# Substitutions in a minibinder against a PadR domain protein

The target is the transcription regulator PadR N-terminal domain-containing protein from Bacillota.

Target sequence: MSKQATQENEQLTDAMFYILLALLEERYGYVIMKYIEELSDGMMQMGPGTLYTLLKKLTKLQWIQQLTSDSRTKTYLITQEGKRILCQEVKRRERMVEDANKALKKGIV

Starting binder sequence: MFRYFNPAGLASFRQFADATDDKDDLQDAVNFLLAFLRDLYRSGGANTPEGRRLARDSEALVRELQRRIAA

Co-folded model of the target and the binder:
Amino acid sequence: MSKQATQENEQLTDAMFYILLALLEERYGYVIMKYIEELSDGMMQMGPGTLYTLLKKLTKLQWIQQLTSDSRTKTYLITQEGKRILCQEVKRRERMVEDANKALKKGIV
Amino acid sequence: MFRYFNPAGLASFRQFADATDDKDDLQDAVNFLLAFLRDLYRSGGANTPEGRRLARDSEALVRELQRRIAA
């Protein structure tokens, strides 16, 4: 069931969104956490256990891939499917932001 | 400075490690903790009571995981 691979657990969470962003370039676990903290200006809180749980989930979904195991640490990189999912989510969030901006502008200003 | 890895983060990481017997997962956890410990010591973060406790607990987890990998 191909639908299961994209919908089995839930929509793209904020944590998964930031992991996909961090893995537009090849990175490994500790650096992924540091990069996400920098990218989100400290707003994204993700413990290392959560990080590795999500890395395994995203790998299973084939949205990211593990590139090497011959160095001291495994590295990860987003796949073409992961990029497609990320781009879809960006567009969805752009619409949400636009809708909110319109509503807030119409409010008590 | 280490808000993305603190006592709550370490507890979360222990839960991840406890939920797996995959030696690759355990080795990944060890590598993460060692990288964190290196940064903590180089930054002087272990010079506070809180940082010293975090370093001690992280080192203990490294030793535990290395034992599980060797088992």

Every structure and every effect on binding described here is computed rather than measured.

## Design 1: S12L+F16V

Does the S12L+F16V variant bind more tightly than the starting binder?

Prediction: No, less tightly. In the binder's first helix, F16 rests against target G49, Y52 and K56, while S12 grazes target G49 and T50. The variant cannot be placed reliably on the target. Losing the ring may matter, but the two effects cannot be separated. The starting binder remains the incumbent, the best design so far.

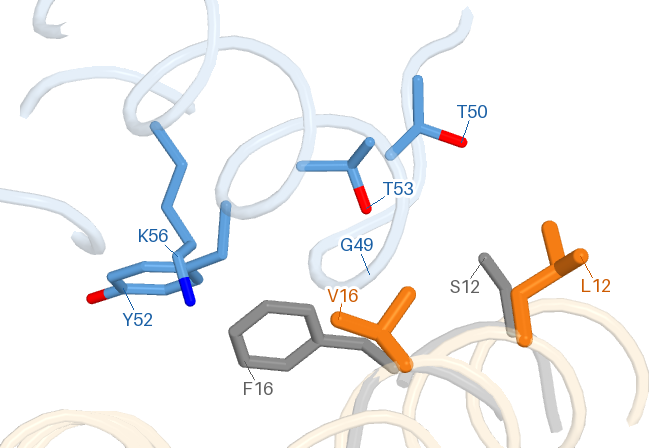
S12L+F16V overlaid on the earlier pose near target G49, T50, Y52 and K56, with old side chains gray, new ones orange and target residues blue. In every panel, a dashed line is a polar contact in that particular model; the description keeps to bonds found in a majority of the models.

## Design 2: F13L

Is F13L deleterious to binding?

Prediction: No; it is advantageous. In the first helix, binder F13 contacts target P48, G49 and Y52. Leucine keeps P48 and Y52, and binder S12 gains a hydrogen bond to the target's G49 backbone. The smaller hydrophobic side chain may let the helix settle better. This design becomes the incumbent.

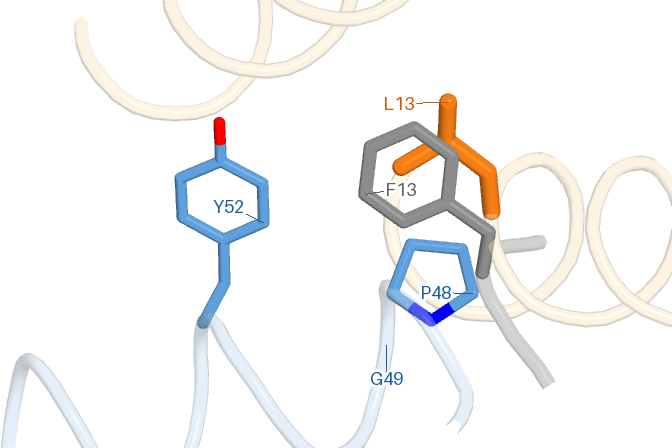
F13L beside target P48, G49 and Y52.

## Design 3: F36K

Is the binder improved by F36K?

Prediction: It appears not; binding worsens greatly. In the second helix, binder F36 lies against target Y30. With lysine, no dependable binding arrangement emerges, plausibly because a flexible, charged side chain replaces an aromatic contact poorly. F36 stays.

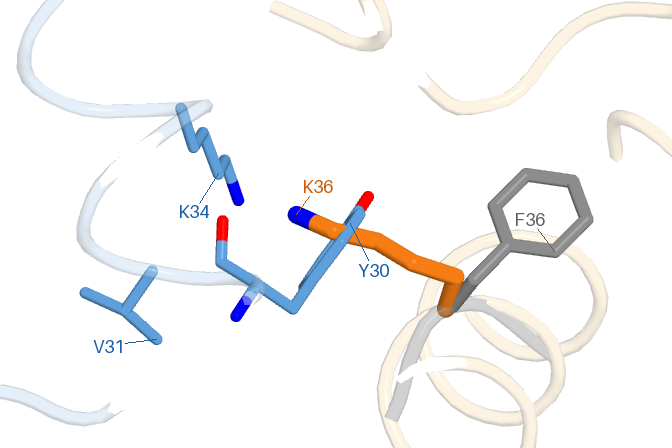
F36K overlaid on the earlier pose near target Y30, V31 and K34.

## Design 4: D24W

What is the binding consequence of D24W?

Prediction: Reduced binding. Binder D24, in the second helix, only brushes target K74. Tryptophan makes fuller contact with that lysine, and binder F16 gains contact with target K56. These gains do not explain the decline, though losing a negative charge near the lysine might. The incumbent stands.

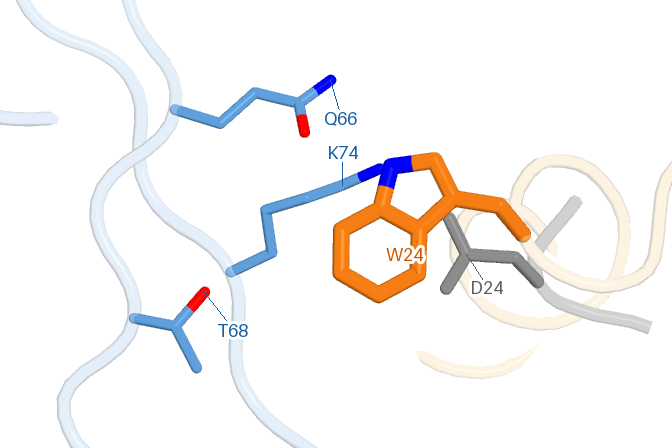
D24W with target Q66, T68 and K74.

## Design 5: L13Y

What is the verdict on L13Y?

Prediction: Strongly detrimental. Binder L13 fits against target P48 and Y52, whereas the tyrosine variant has no reliable placement. Since leucine also outperforms phenylalanine, this site may have too little room for an aromatic ring. L13 is kept.

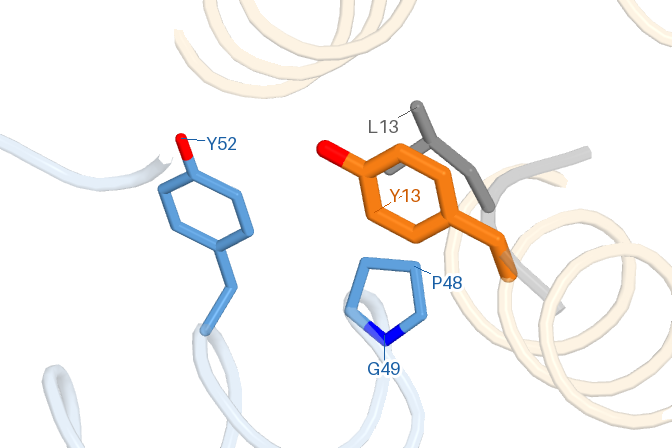
L13Y near target P48, G49 and Y52.

## Design 6: Q27R

Does the Q27R variant bind more tightly than the incumbent?

Prediction: No, about as tightly. Binder Q27, in the second helix, touches target R72, while arginine finds no lasting partner on the target. The glutamine contact therefore seems to contribute little. The incumbent is unchanged.

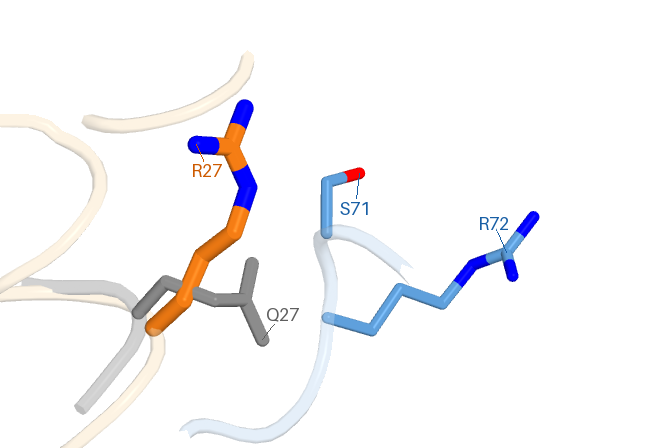
Q27R beside target S71 and R72.

## Design 7: D28P

Is D28P deleterious to binding?

Prediction: Yes, deleterious. Binder D28 sits against target Y52 and K74, forming a salt bridge with the lysine. Proline touches both but loses the bridge. New backbone hydrogen bonds, from binder P28 to target Y52 and binder D24 to target K74, apparently fail to compensate, and proline may also strain the second helix. D28 stays.

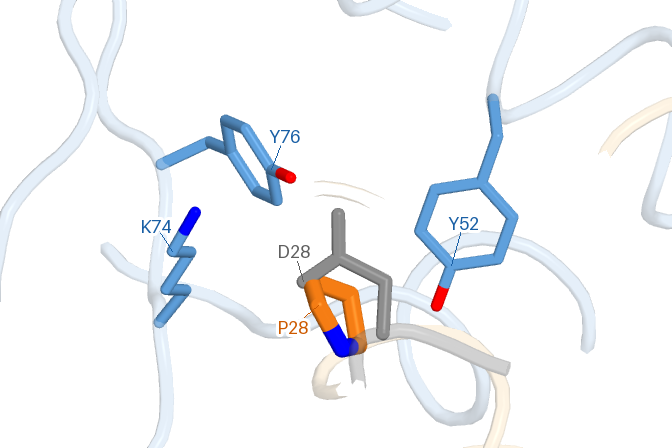
D28P with target Y52, K74 and Y76.

## Design 8: S12Y+A35M

Is the binder improved by S12Y+A35M?

Prediction: It appears not; binding worsens greatly. Tyrosine gives up serine's hydrogen bond to the target's G49 backbone and only skims target G47 and G49. In the second helix, methionine keeps alanine's contact with target Y30 and adds Y28. Elsewhere, binder Y4 shifts from target E38 to Y30, and binder F32 leaves target G29. Added bulk at either position could be disturbing the fit. Neither substitution is kept.

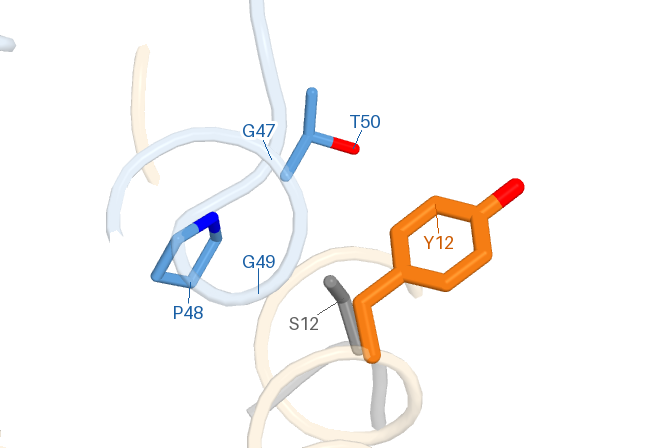
S12Y beside target G47, P48, G49 and T50.

## Design 9: F32D

What does F32D do to binding?

Prediction: It greatly reduces binding. From the second helix, binder F32 nestles among target G29, Y30, M33, P48 and Y52. Aspartate retains only G29 and Y52, hydrogen bonding to the latter. Binder A35 gains target Y28, but the binder loses its R3 salt bridge and Y4 contact with target E37, along with its S12 hydrogen bond. A charge probably suits this largely hydrophobic patch poorly. F32 stays.

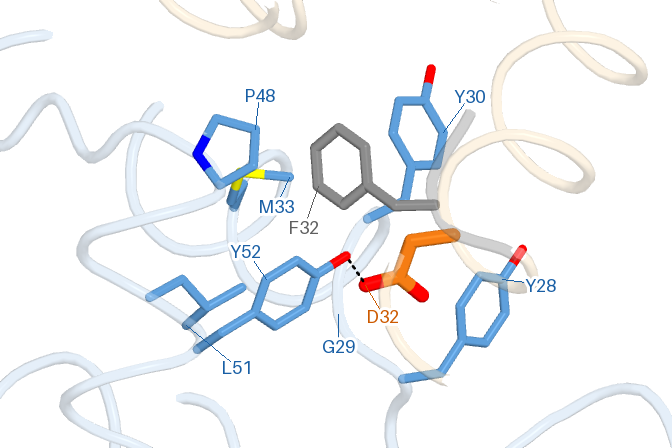
F32D among target G29, Y30, M33, P48 and Y52.

## Design 10: D28K

What is the verdict on D28K?

Prediction: Strongly detrimental. The binder aspartate that pairs with target K74 becomes a positive residue, and the model finds no convincing complex. Repulsion between the lysines would explain why reversing the charge costs more than removing it with proline. The incumbent stands.

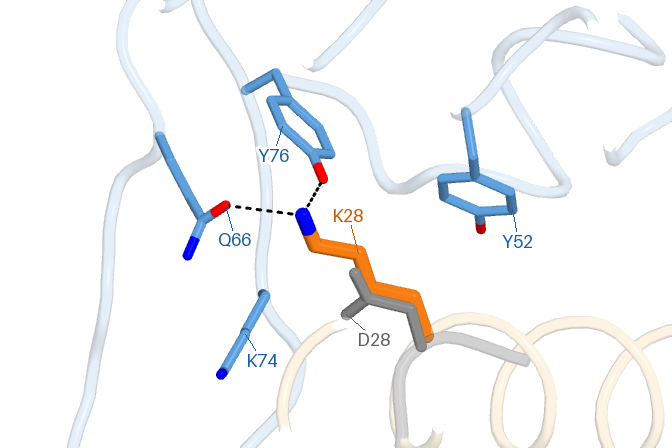
D28K near target Y52, Q66, K74 and Y76.

## Design 11: Y4E+F32H

Does the Y4E+F32H variant bind more tightly than the incumbent?

Prediction: No, less tightly. In the binder's opening loop, Y4 lies along target K34, E37 and E38 and hydrogen bonds to E38. Glutamate makes only glancing contact with target M33 and E37, perhaps repelled by the nearby acids. Histidine preserves the contacts of binder F32 except target G29, and adds a hydrogen bond to target Y52. Either substitution could be responsible, and neither is kept.

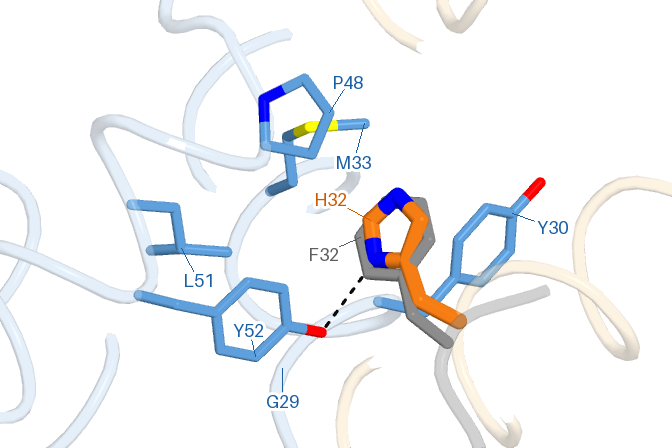
F32H among target G29, Y30, M33, P48 and Y52.

## Design 12: F32Q

Is F32Q deleterious to binding?

Prediction: Yes, severely. With glutamine replacing the ring that spans target Y30, M33, P48 and Y52, the binder's placement becomes uncertain. Glutamine is uncharged, which suggests that losing the hydrophobic ring is costly even when no charge is introduced. F32 is retained.

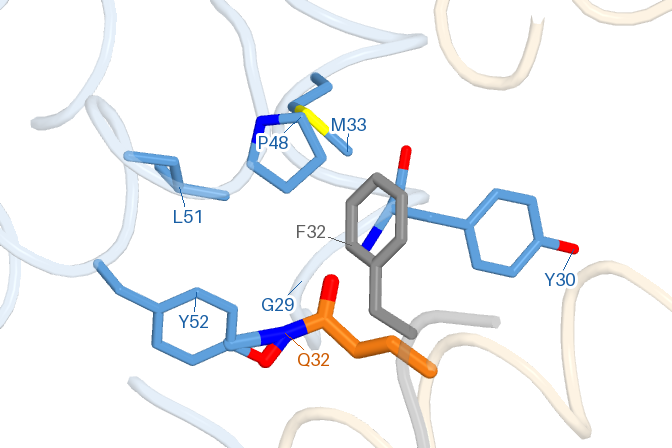
F32Q with target G29, Y30, M33, P48 and Y52.

## Design 13: R3K+A35V

Is the binder improved by R3K+A35V?

Prediction: It appears not; binding worsens. Binder R3, in the opening loop, forms a salt bridge with target E37, which lysine scarcely reaches despite having the same charge. Valine adds target Y28 to alanine's contact with target Y30. The cost may come from the lost bridge, from a branched residue in the helix, or both. The incumbent stands.

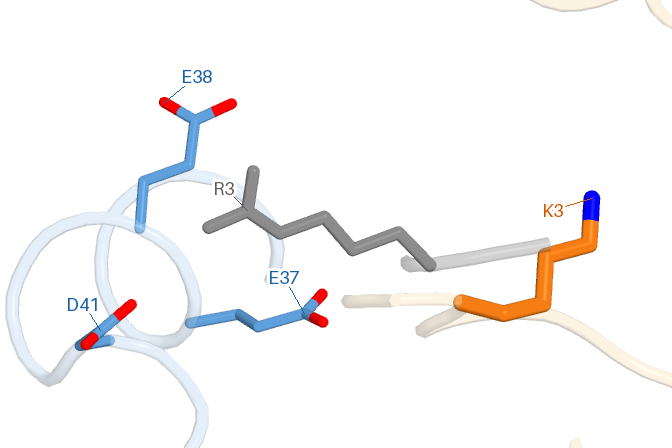
R3K near target E37, E38 and D41.

## Design 14: F16T

What is the binding consequence of F16T?

Prediction: Reduced binding. Binder F16 covers target G49 and Y52, but threonine reaches only G49. Binder L13 also loses target Y52, and binder S12 loses its hydrogen bond, suggesting that the large ring helps seat the first helix. F16 stays.

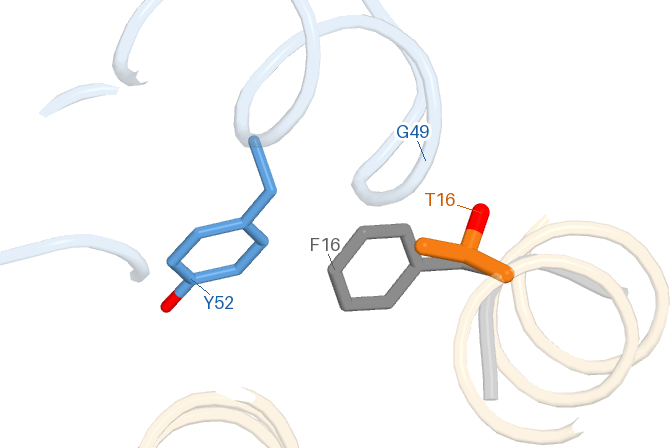
F16T beside target G49 and Y52.

## Design 15: Y4F+L26W

What is the verdict on Y4F+L26W?

Prediction: Beneficial. Without its hydroxyl, binder residue 4 gives up its contact and hydrogen bond with target E38, keeps target K34 and E37, and gains target Y30 and M33. Position 26, in the binder's second helix, has no persistent target contact before or after. More hydrophobic packing by F4 is a plausible cause, but neither substitution is tested alone. Both enter the new incumbent.

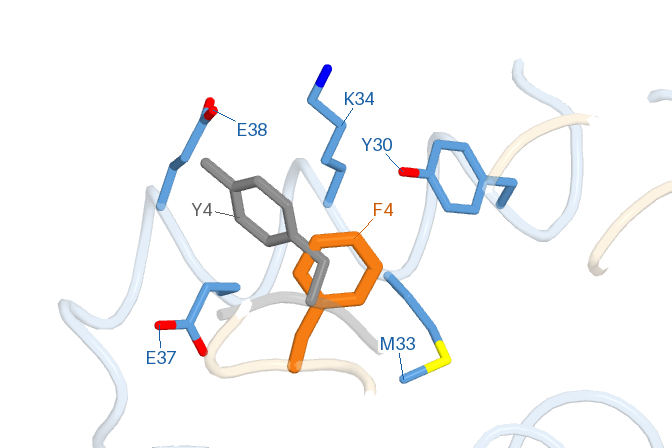
Y4F with target Y30, M33, K34, E37 and E38.

## Design 16: F4I+A35W

Does the F4I+A35W variant bind more tightly than the incumbent?

Prediction: No, less tightly. Isoleucine holds target M33, K34 and E37 but loses Y30, while tryptophan touches target Y28 as well as alanine's partner, Y30. Binder D28 loses a backbone hydrogen bond to target Y52, and binder F32 loses target G29. The missing ring at position 4 or crowding at 35 may be responsible. Neither substitution is kept.

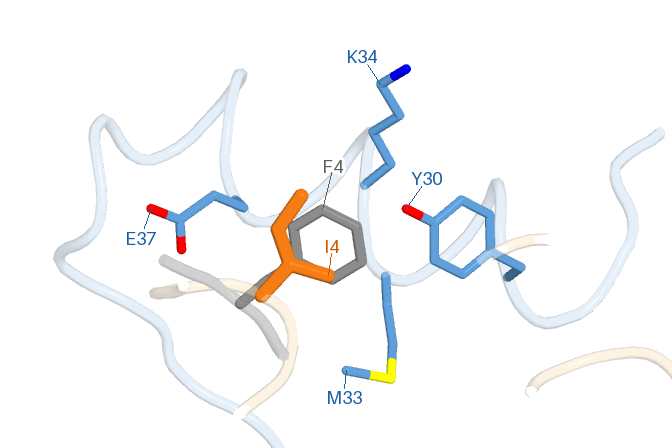
F4I near target Y30, M33, K34 and E37.

## Design 17: D39L

Is D39L deleterious to binding?

Prediction: Yes, severely. In the second helix, binder D39 rests on target Y30, hydrogen bonds to it and forms a salt bridge with target K34. Leucine can make neither polar interaction and hardly meets the tyrosine, which likely explains the drop. The links from binder D28's backbone to target Y52 and from binder F32 to target G29 also disappear. D39 stays.

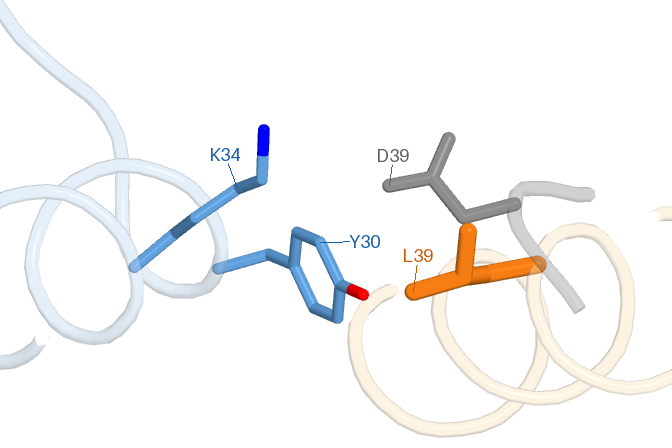
D39L beside target Y30 and K34.

## Design 18: F32D

Is the binder, now carrying F4 and W26, improved by F32D?

Prediction: It appears not; binding again worsens greatly. Aspartate hydrogen bonds to target Y52 and the Y30 backbone but loses the ring's packing against target M33, P48 and Y52. Binder F5 gains target Y30 and M33, while binder D28 no longer rests on target Y52. The new contacts seem unable to replace the ring. The incumbent stands.

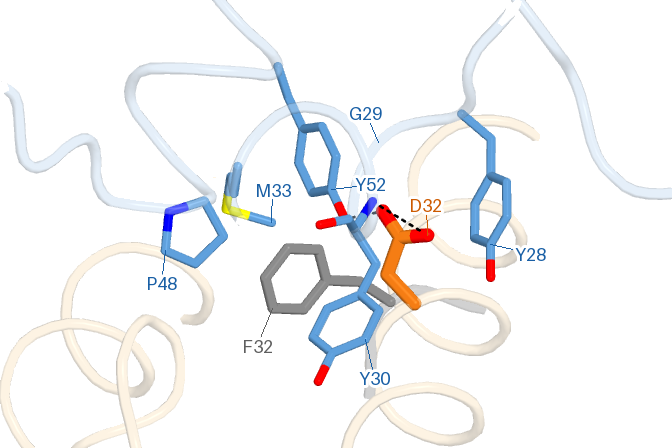
F32D with target Y28, G29, Y30, M33, P48 and Y52.

## Design 19: S12N

What does S12N do to binding?

Prediction: It enhances binding. Asparagine keeps serine's hydrogen bond to the target's G49 backbone, adds bonds to the backbone and side chain of target T50, and lies against target G47 and G49. Its longer, amide-tipped side chain probably reaches polar groups that serine cannot, outweighing binder F32's lost contact with target G29. S12N is carried forward.

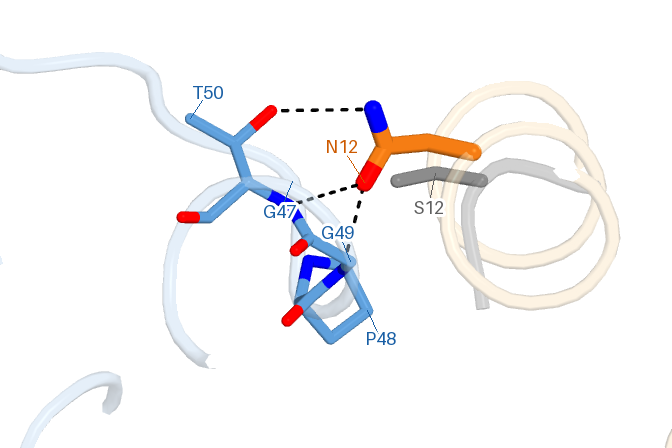
S12N beside target G47, P48, G49 and T50.

## Y4F+S12N+F13L+L26W

Design 19 is the best overall. It has a confidently modelled interface and is predicted to bind far better than the starting binder.

Final sequence: MFRFFNPAGLANLRQFADATDDKDDWQDAVNFLLAFLRDLYRSGGANTPEGRRLARDSEALVRELQRRIAA

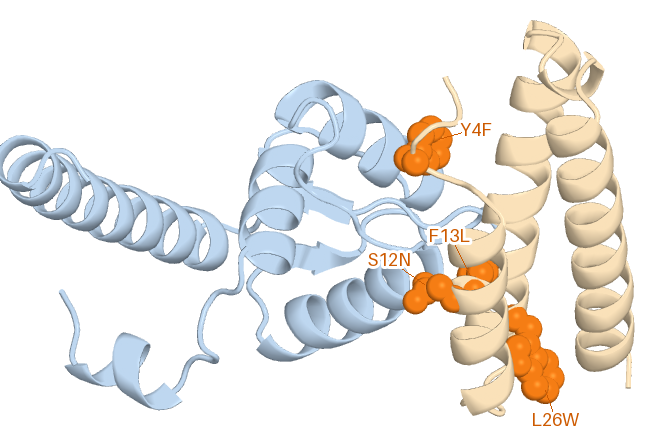
The whole final complex, with the target pale blue, the binder pale orange and side chains that differ from the start as orange spheres.

## What this target wants from a binder

The predictions favor a hydrophobic centre, with binder F32 against target Y30, M33, P48 and Y52, and binder F36 on target Y30. In the binder's first helix, they favor leucine over an aromatic ring at 13, phenylalanine at 16, and asparagine at 12 to hydrogen bond with target G49 and T50.

Around that centre, they favor aspartates at binder positions 28 and 39, facing target K74 and K34 respectively. Arginine at binder position 3, phenylalanine at 4 and a small alanine at 35 also appear preferred, though only paired substitutions support these choices. Any contribution from binder W26 is unresolved.

The predictions argue against replacing binder F32 or F36 with polar residues, putting lysine or proline at 28, and trading the acids at 24 or 39 for hydrophobic side chains. Extra contact alone, as with D24W, does not ensure better predicted binding.